Designing a nanobody against LpqN

A leucine on a loop of LpqN, a lipoprotein from Mycobacteriaceae, marked this binding site, where it met a methionine and two framework phenylalanines of the starting nanobody. None of these binders was made or assayed, and all structures and binding effects are predictions.

Target sequence: MKATTRTAAILAMLTLVTASCTRVVEDAQAVPGQDLLEAAATDNPDCEEVDAQLATVDSRNPDEPVLKVPQPDGWERTTMMDSELIRFAMANPALGTPEFAPTAVVTLESGPGNEDPEVVFSSQRDALESGLGATDISVESHTLCGLPAETIHYQMPPMGLVAPHPAMVTAAVLHTDDMTFVAAVTVQTTDPANPAYQRDAETILSGFQMLPPTKG

Starting nanobody: QVQLVESGGGLVQAGGSLRLSCAASERTRNYYMYGWFRQAPGKEREFVAAINVYGGRTDYADSVKGRFTISRDNNKNTISLQMNSLKPEDTAVYYCAAFGFKPIGGVIYPEDHWGQGTQVTVSS

The two are predicted to dock like this:
């Protein structure tokens, strides 16, 4: 089975990503104190609370949504994958197989205008099926922090030496004045029957937060 | 862009040893696995060895188990293949590969990168 995939259908989505050469130093993050103790108690009534600490995803500028991702015990932050689009990644070696340790990857993309969330979700579904070659696709529409959201279960095609295996992605869409932001969290494993992975993946996806920019 | 550069190939007599190395550019940040593959004339490229970045687990083709050892030097960002007890059938071009992720439109794609290859020739 060849690992090479055609990318033609996916290039249409790249136009959303081109306009980000300027950075602003100001960040919404609080400087020291008791952020860890306060995170669980008070915050975001439209977001689902979960039994895990929340990691704050670094922001590149104050105009971006605030992203927080649950980080269950055993999941280790890795900066090796960080890029303009991958804003946070973590892996759990203890839940791994010889082939692969489970990963959770957070992406953030943006584009101008007030894009209809259904267009965004339809494009993602098309990219999974036609671009990636994913199979066993199952879609669940819902909300995340009051935002339109979609969770897709799918079978990842062969990934280098890693055999086909299940993955899940939750995406949410947030509009600002003149921008559309799409955040996505992808989790995958080669040991899907592991109950610890199943609990952790549900925690990560359901407790992921996408909040309005702090600049306001 | 990512560049993988292999070294250490050459001519060796059967029973001998070689050590291959693969260096990645400083910009290689998104890999979950590295591997060695080989291709003999007229044959398809075949798997030789792999090392998982997270947790360090290794895997080998049956034909090389016990003779070849893959290792990763985290400090130098290099991957090595120690090849012992070489046989004429190990003669091939050996390729280093790195396997990572590329995000497009909220989808995480597998993305692989390959070196140019280094020739290993085992004479009888």
């Amino acid at each position: 089975m060849k690992a090479t995939t055609r990318t033609a259908a996916i290039l249409a989505m790249l136009t959303l990503v081109t306009a980000s050469c300027t950075r602003v130093v100001e960040d919404a993050q609080a400087v020291p104190g008791q952020d860890l103790l306060e995170a669980a108690a008070t915050d975001n009534p439209d977001c689902e609370e979960v039994d895990a600490q929340l990691a704050t995803v670094d922001s590149r500028n104050p105009d971006e949504p605030v992203l927080k991702v649950p980080q269950p015990d055993g999941w280790e932050r890795t900066t090796m994958m960080d890029s303009e689009l991958i804003r946070f990644a973590m892996a759990n070696p203890a839940l791994g197989t010889p082939e692969f340790a489970p990963t959770a990857v957070v992406t953030l993309e943006s584009g101008p205008g007030n894009e209809d969330p259904e267009v965004v979700f339809s494009s993602q579904r098309d990219a999974l099926e036609s671009g990636l070659g994913a199979t066993d696709i199952s879609v669940e529409s819902h909300t995340l922090c009051g935002l339109p959201a979609e969770t897709i279960h799918y079978q990842m095609p062969p990934m280098g030496l890693v055999a086909p295996h299940p993955a899940m992605v939750t995406a949410a869409v947030l509009h600002t004045d003149d921008m559309t932001f799409v955040a996505a969290v992808t989790v995958q494993t080669t040991d899907p029957a592991n109950p610890a992975y199943q609990r952790d993946a549900e925690t990560i996806l359901s407790g992921f937060q996408m909040l309005p920019p702090t600049k306001g | 862009q990512v560049q993988l550069v292999e070294s250490g190939g050459g001519l060796v007599q059967a029973g001998g040893s070689l050590r291959l190395s693969c260096a990645a550019s400083e910009r290689t940040r998104n890999y979950y696995m590295y591997g060695w593959f080989r291709q003999a004339p007229g044959k398809e490229r075949e798997f030789v060895a792999a090392i998982n970045v997270y947790g360090g687990r290794t895997d080998y083709a049956d034909s090389v188990k016990g003779r070849f050892t893959i290792s990763r030097d985290n400090n130098k960002n290099t991957i090595s293949l120690q090849m012992n007890s070489l046989k004429p059938e190990d003669t091939a071009v050996y390729y280093c590969a790195a396997f990572g992720f590329k995000p497009i439109g909220g989808v995480i794609y597998p993305e692989d990168h390959w070196g140019q290859g280094t020739q290993v020739t085992v004479s009888s």

That leucine was target Leu161, held by binder Met33, Phe37 and Phe47. The binder's CDR1 and CDR2 loops lay around target Met81 and Phe100, while CDR3 reached across to target Leu85, Glu109 and the helix bearing Leu128 and Leu132.

Round 1 tried Tyr32Ser, and the predicted effect was strongly negative. In CDR1, Tyr32 had rested against target Phe100 and Met159 and hydrogen-bonded to the Met159 backbone. Serine is probably too short to do either job, although the variant could not be reliably placed on the target.

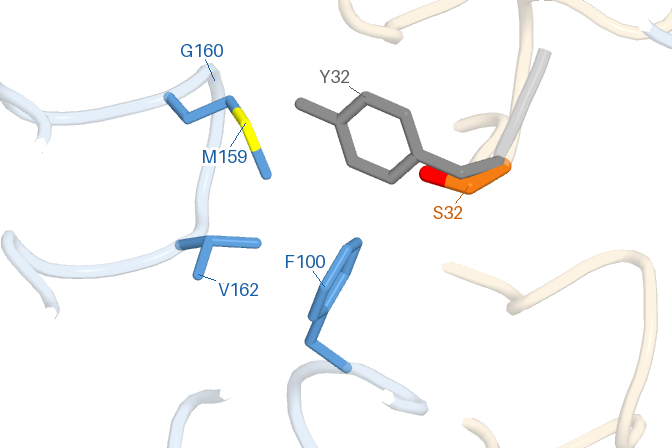
Tyr32Ser is overlaid on the earlier pose near target Phe100 and Met159, with the old side chain gray, the new one orange and target residues blue. Throughout, dashed lines are the polar contacts of just the one model drawn; the discussion ignores those that don't recur across predictions.

Round 2, Arg29Phe + Ile104Leu, had a large negative predicted effect. Arg29 in CDR1 had grazed target Met80, Met81 and Asp82, and Ile104 in CDR3 had leaned on target Leu14. No dependable binding geometry emerged, and neither change could be blamed alone.

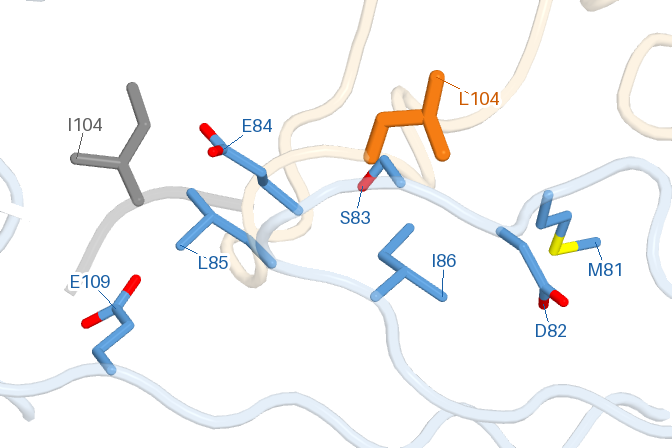
Ile104Leu is overlaid on the earlier pose, with target Leu85, Ile86 and Glu109.

In round 3, Ile104Gln gave a positive predicted effect. This CDR3 position left target Leu14 and only brushed target Glu109, while binder Asn30 lost its packing against target Met81. A polar amide may suit the acidic neighbor, but the contacts did not clearly explain the gain. The variant became the best design so far.

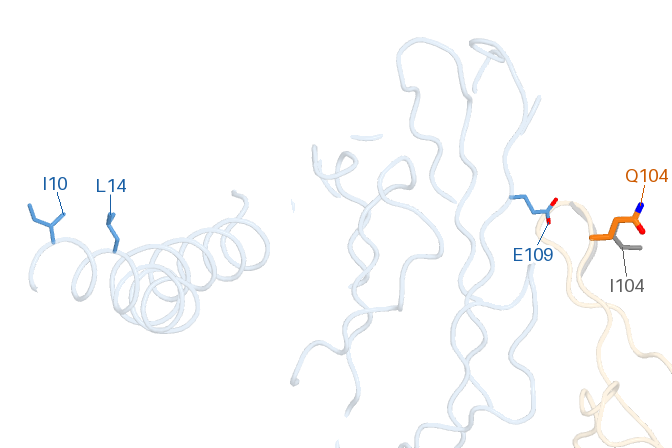
Ile104Gln is shown with target Ile10, Leu14 and Glu109.

Met33Glu, in round 4, was predicted to be about neutral and was not kept. The CDR1 methionine had pressed against target Leu161, whereas glutamate only skimmed target Glu99, Leu161 and Val162. The methionine's contact seemed dispensable, perhaps because binder phenylalanines also covered that leucine.

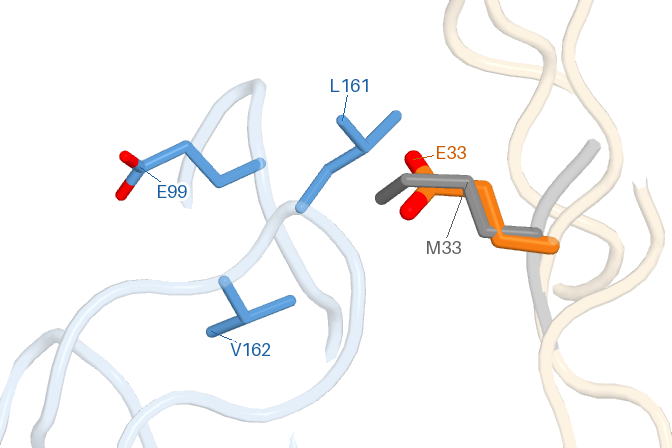
Met33Glu is shown with target Glu99, Leu161 and Val162.

For Tyr32Ile in round 5, the predicted effect was strongly negative. Isoleucine touched target Met81, but lost the tyrosine's packing with target Phe100 and Met159 and its hydrogen bond. Hydrophobicity alone was apparently no substitute for the long, hydroxyl-tipped ring.

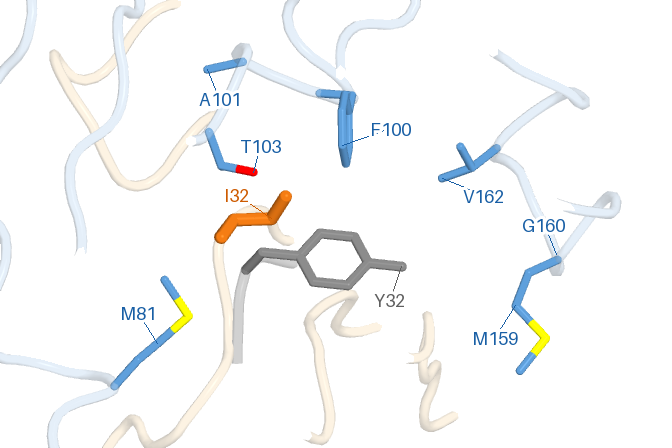
Tyr32Ile appears among target Met81, Phe100 and Met159.

Round 6 introduced Arg57Asp, with a large negative predicted effect. In the best design so far, this CDR2 arginine hydrogen-bonded to the backbone of target Gly96. Aspartate bonded to target Thr79 instead, and the nanobody sat differently. A short, acidic side chain may be a poor partner for the loop that arginine had reached.

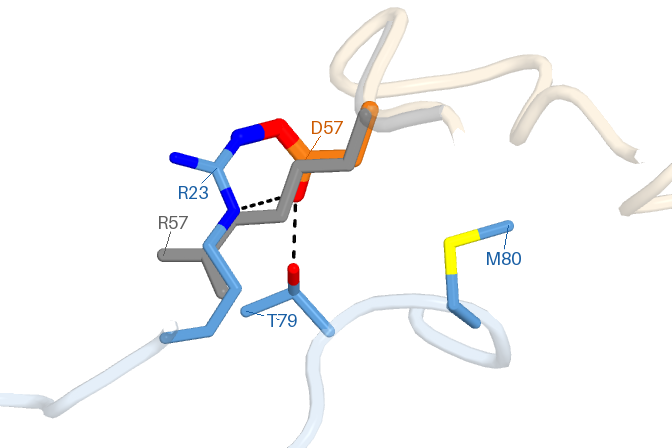
Arg57Asp is shown near target Arg23, Thr79 and Met80, with the old binder overlaid on the new pose.

The predicted effect of Pro103Tyr in round 7 was negative. The CDR3 proline had nestled against target Leu85 and Ile86. Tyrosine kept Leu85, lost Ile86 and reached target Thr107 and Glu109, hydrogen-bonding to the latter. Binder Met33 also gained target Glu99, but binder Gly105 lost its backbone bond to target Glu109, and binder Ile108 lost target Thr186. The larger ring probably made its contacts at the expense of the rest of CDR3.

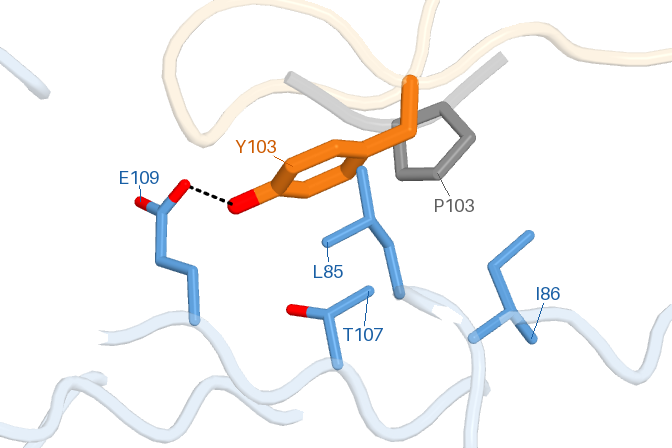
Pro103Tyr is shown with target Leu85, Ile86, Thr107 and Glu109.

Round 8 tested Gly106Tyr, whose predicted effect was strongly negative. The backbone of this CDR3 glycine had hydrogen-bonded to target Glu109 and Gln124. The variant's placement was uncertain, but such a close approach plausibly left no room for a ring.

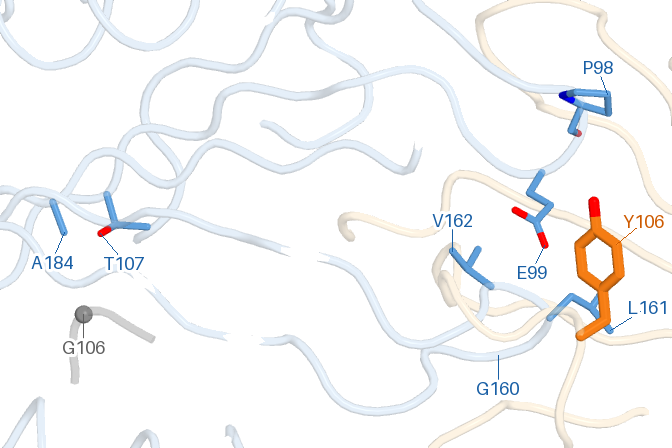
Gly106Tyr is overlaid on the earlier pose, with target residues including Thr107 and Ala184.

In round 9, Phe99Leu + Pro110Leu produced a large negative predicted effect. In CDR3, position 99 slid from target Gly160 and Leu161 to Leu161 and Val162, while position 110 kept target Met156 and Met159 but lost Leu132. The nanobody shifted, parting binder Tyr32 from target Met159 and binder Phe47 from target Leu161. A hydrogen bond gained between binder Tyr109 and the target Ala127 backbone evidently did not compensate. The share of each change was unresolved.

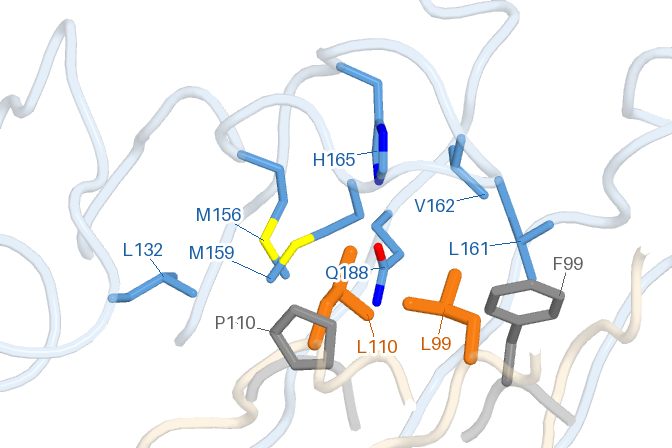
Phe99Leu + Pro110Leu is shown with target Leu132, Met156, Met159 and Leu161.

Phe99Gly followed in round 10, with a strongly negative predicted effect. It removed the CDR3 ring that had covered target Gly160 and Leu161, and no trustworthy arrangement of the complex was found. Lost packing and a more flexible backbone may both have contributed.

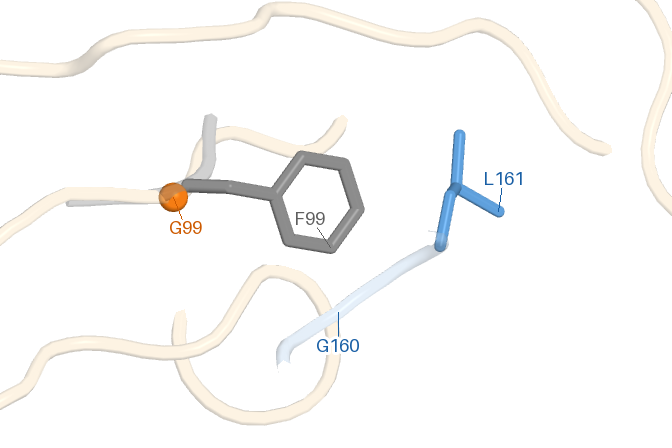
Phe99Gly is overlaid on the earlier pose beside target Gly160 and Leu161.

Round 11, Arg57Trp, had an essentially neutral predicted effect and was not carried forward. Tryptophan traded the bond to target Gly96 for packing against target Pro98, and binder Asn30 regained target Met81. Set beside the aspartate result, this suggested that reaching the target loop mattered more than carrying a positive charge.

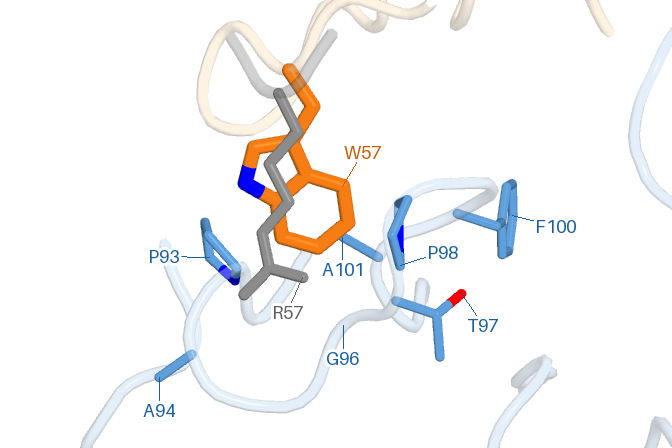
Arg57Trp appears beside target Gly96, Thr97 and Pro98.

Round 12 combined Tyr34Phe + Tyr54Phe, and the predicted effect was positive. Position 34 in CDR1 had no consistent target contact before or after. Position 54 in CDR2 lay against target Thr78, Met81, Ala91 and Thr103 with either ring. Dropping a hydroxyl may have made burial there easier, but the unchanged contacts could not show which change helped. Both joined Ile104Gln in the best design so far.

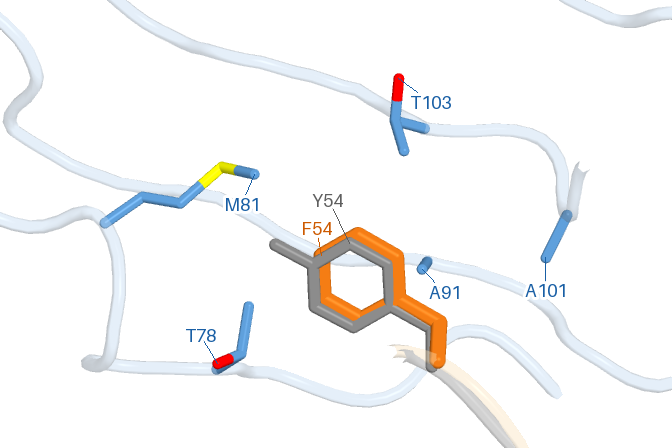
Tyr54Phe is shown with target Thr78, Met81, Ala91 and Thr103.

With Tyr32Asn in round 13, the predicted effect was strongly negative, and the binder's position became unreliable. Asparagine can form hydrogen bonds, but presumably lacked the reach and ring surface that tyrosine offered target Phe100 and Met159.

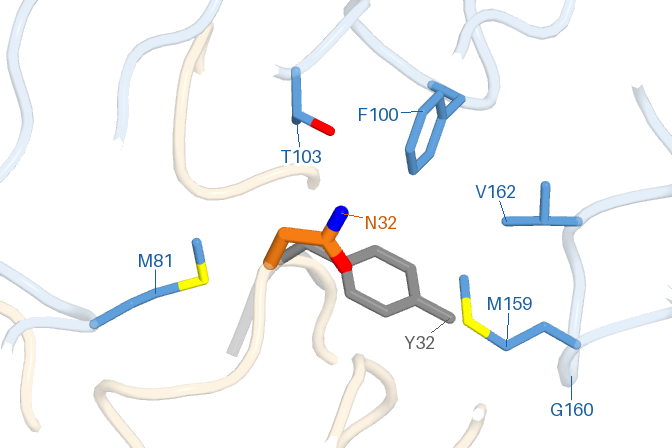
Tyr32Asn appears with target Met81, Phe100 and Met159.

Round 14 brought Asn52Gln and a positive predicted effect. The CDR2 asparagine had hydrogen-bonded to the backbone of target Glu99. Glutamine instead bonded to the backbones of target Thr97, Pro98 and Ala101 and lay against target Phe100, while binder Arg57 settled onto target Thr97 and Pro98. The extra methylene seemed to let the amide engage this loop more fully. The change was added to the best design so far.

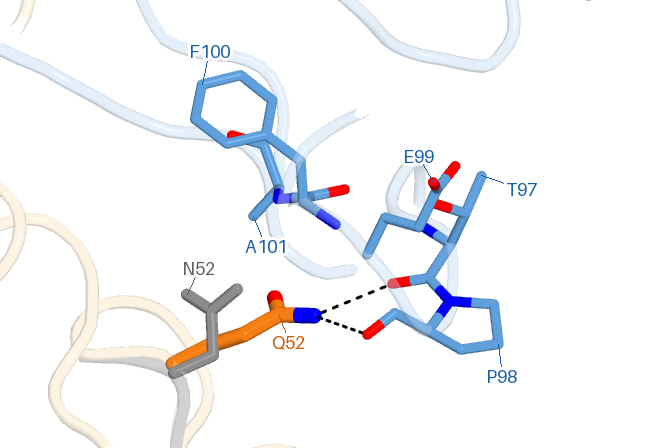
Asn52Gln is shown with the target loop from Thr97 to Ala101.

Gly55Tyr, in round 15, had a large negative predicted effect. The CDR2 glycine had scarcely met target Pro93. Tyrosine contacted target Ala91, Pro93 and Ala101 and bonded to the Ala91 backbone, and binder Val107 gained target Ala127. However, binder Gln52 lost its bonds to target Thr97 and Ala101 and its contact with Phe100, suggesting that the ring crowded out more valuable interactions.

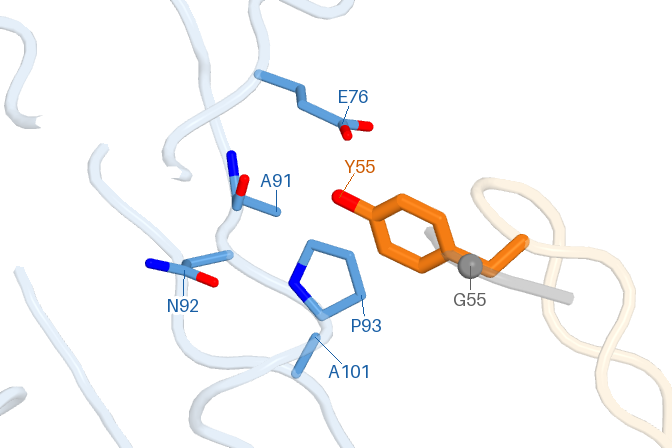
Gly55Tyr appears among target Ala91, Pro93 and Ala101.

In round 16, the predicted effect of Gly105Pro was negative. Proline touched target Glu109, but the CDR3 backbone at both 105 and 106 stopped hydrogen-bonding to it. Proline has no backbone NH and restricts loop shape, which likely outweighed a new contact between binder Val107 and target Ala127.

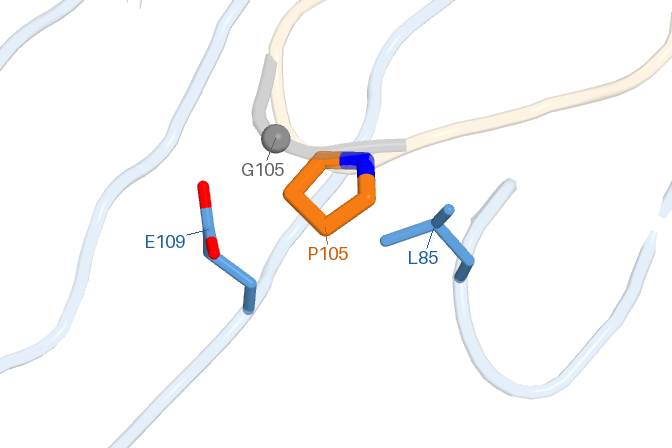
Gly105Pro is shown with target Leu85 and Glu109.

Round 17 tried Pro103Gly, for a negative predicted effect. Glycine only grazed target Leu85 and Ile86, where proline had fitted closely, and was similarly distant from target Thr107 and Glu109. Binder Val107 again gained target Ala127. Since tyrosine also fared worse, proline's compact, rigid ring appeared to suit this spot.

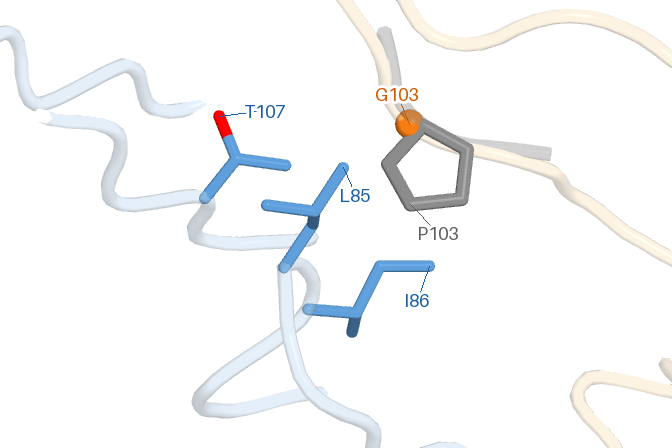
Pro103Gly is shown with target Leu85, Ile86 and Thr107.

The best design overall came from round 14 and carried Tyr34Phe + Asn52Gln + Tyr54Phe + Ile104Gln. Relative to the start, the predicted effect was strongly positive, and the interface was modelled with confidence.

Final nanobody: QVQLVESGGGLVQAGGSLRLSCAASERTRNYYMFGWFRQAPGKEREFVAAIQVFGGRTDYADSVKGRFTISRDNNKNTISLQMNSLKPEDTAVYYCAAFGFKPQGGVIYPEDHWGQGTQVTVSS

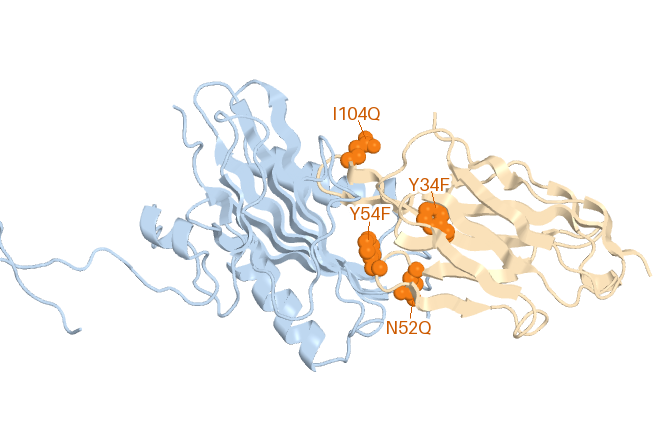
The whole final complex is shown with the target pale blue, the binder pale orange and the changed side chains as orange spheres.

The predictions favored a binder with aromatic rings against the target's hydrophobic loops: Tyr32 at target Phe100 and Met159, and Phe99 at target Gly160 and Leu161. Binder Phe37, Phe47 and Phe101 extended this surface, though they were never varied. Glutamine was preferred at binder position 52, where it reached the backbone of the target's Thr97 to Ala101 loop, and arginine or tryptophan served at 57. In CDR3, the predictions favored proline at 103, glutamine over isoleucine at 104, and glycines at 105 and 106, whose backbones bonded to target Glu109. Phenylalanines at binder positions 34 and 54 were supported only as a pair. The binder changes to avoid were smaller side chains at 32 or 99, aspartate at 57, proline at 105, glycine at 103, and bulky rings at 55, 103 or 106. Added contacts were not favored when they displaced a neighbor's hydrogen bonds.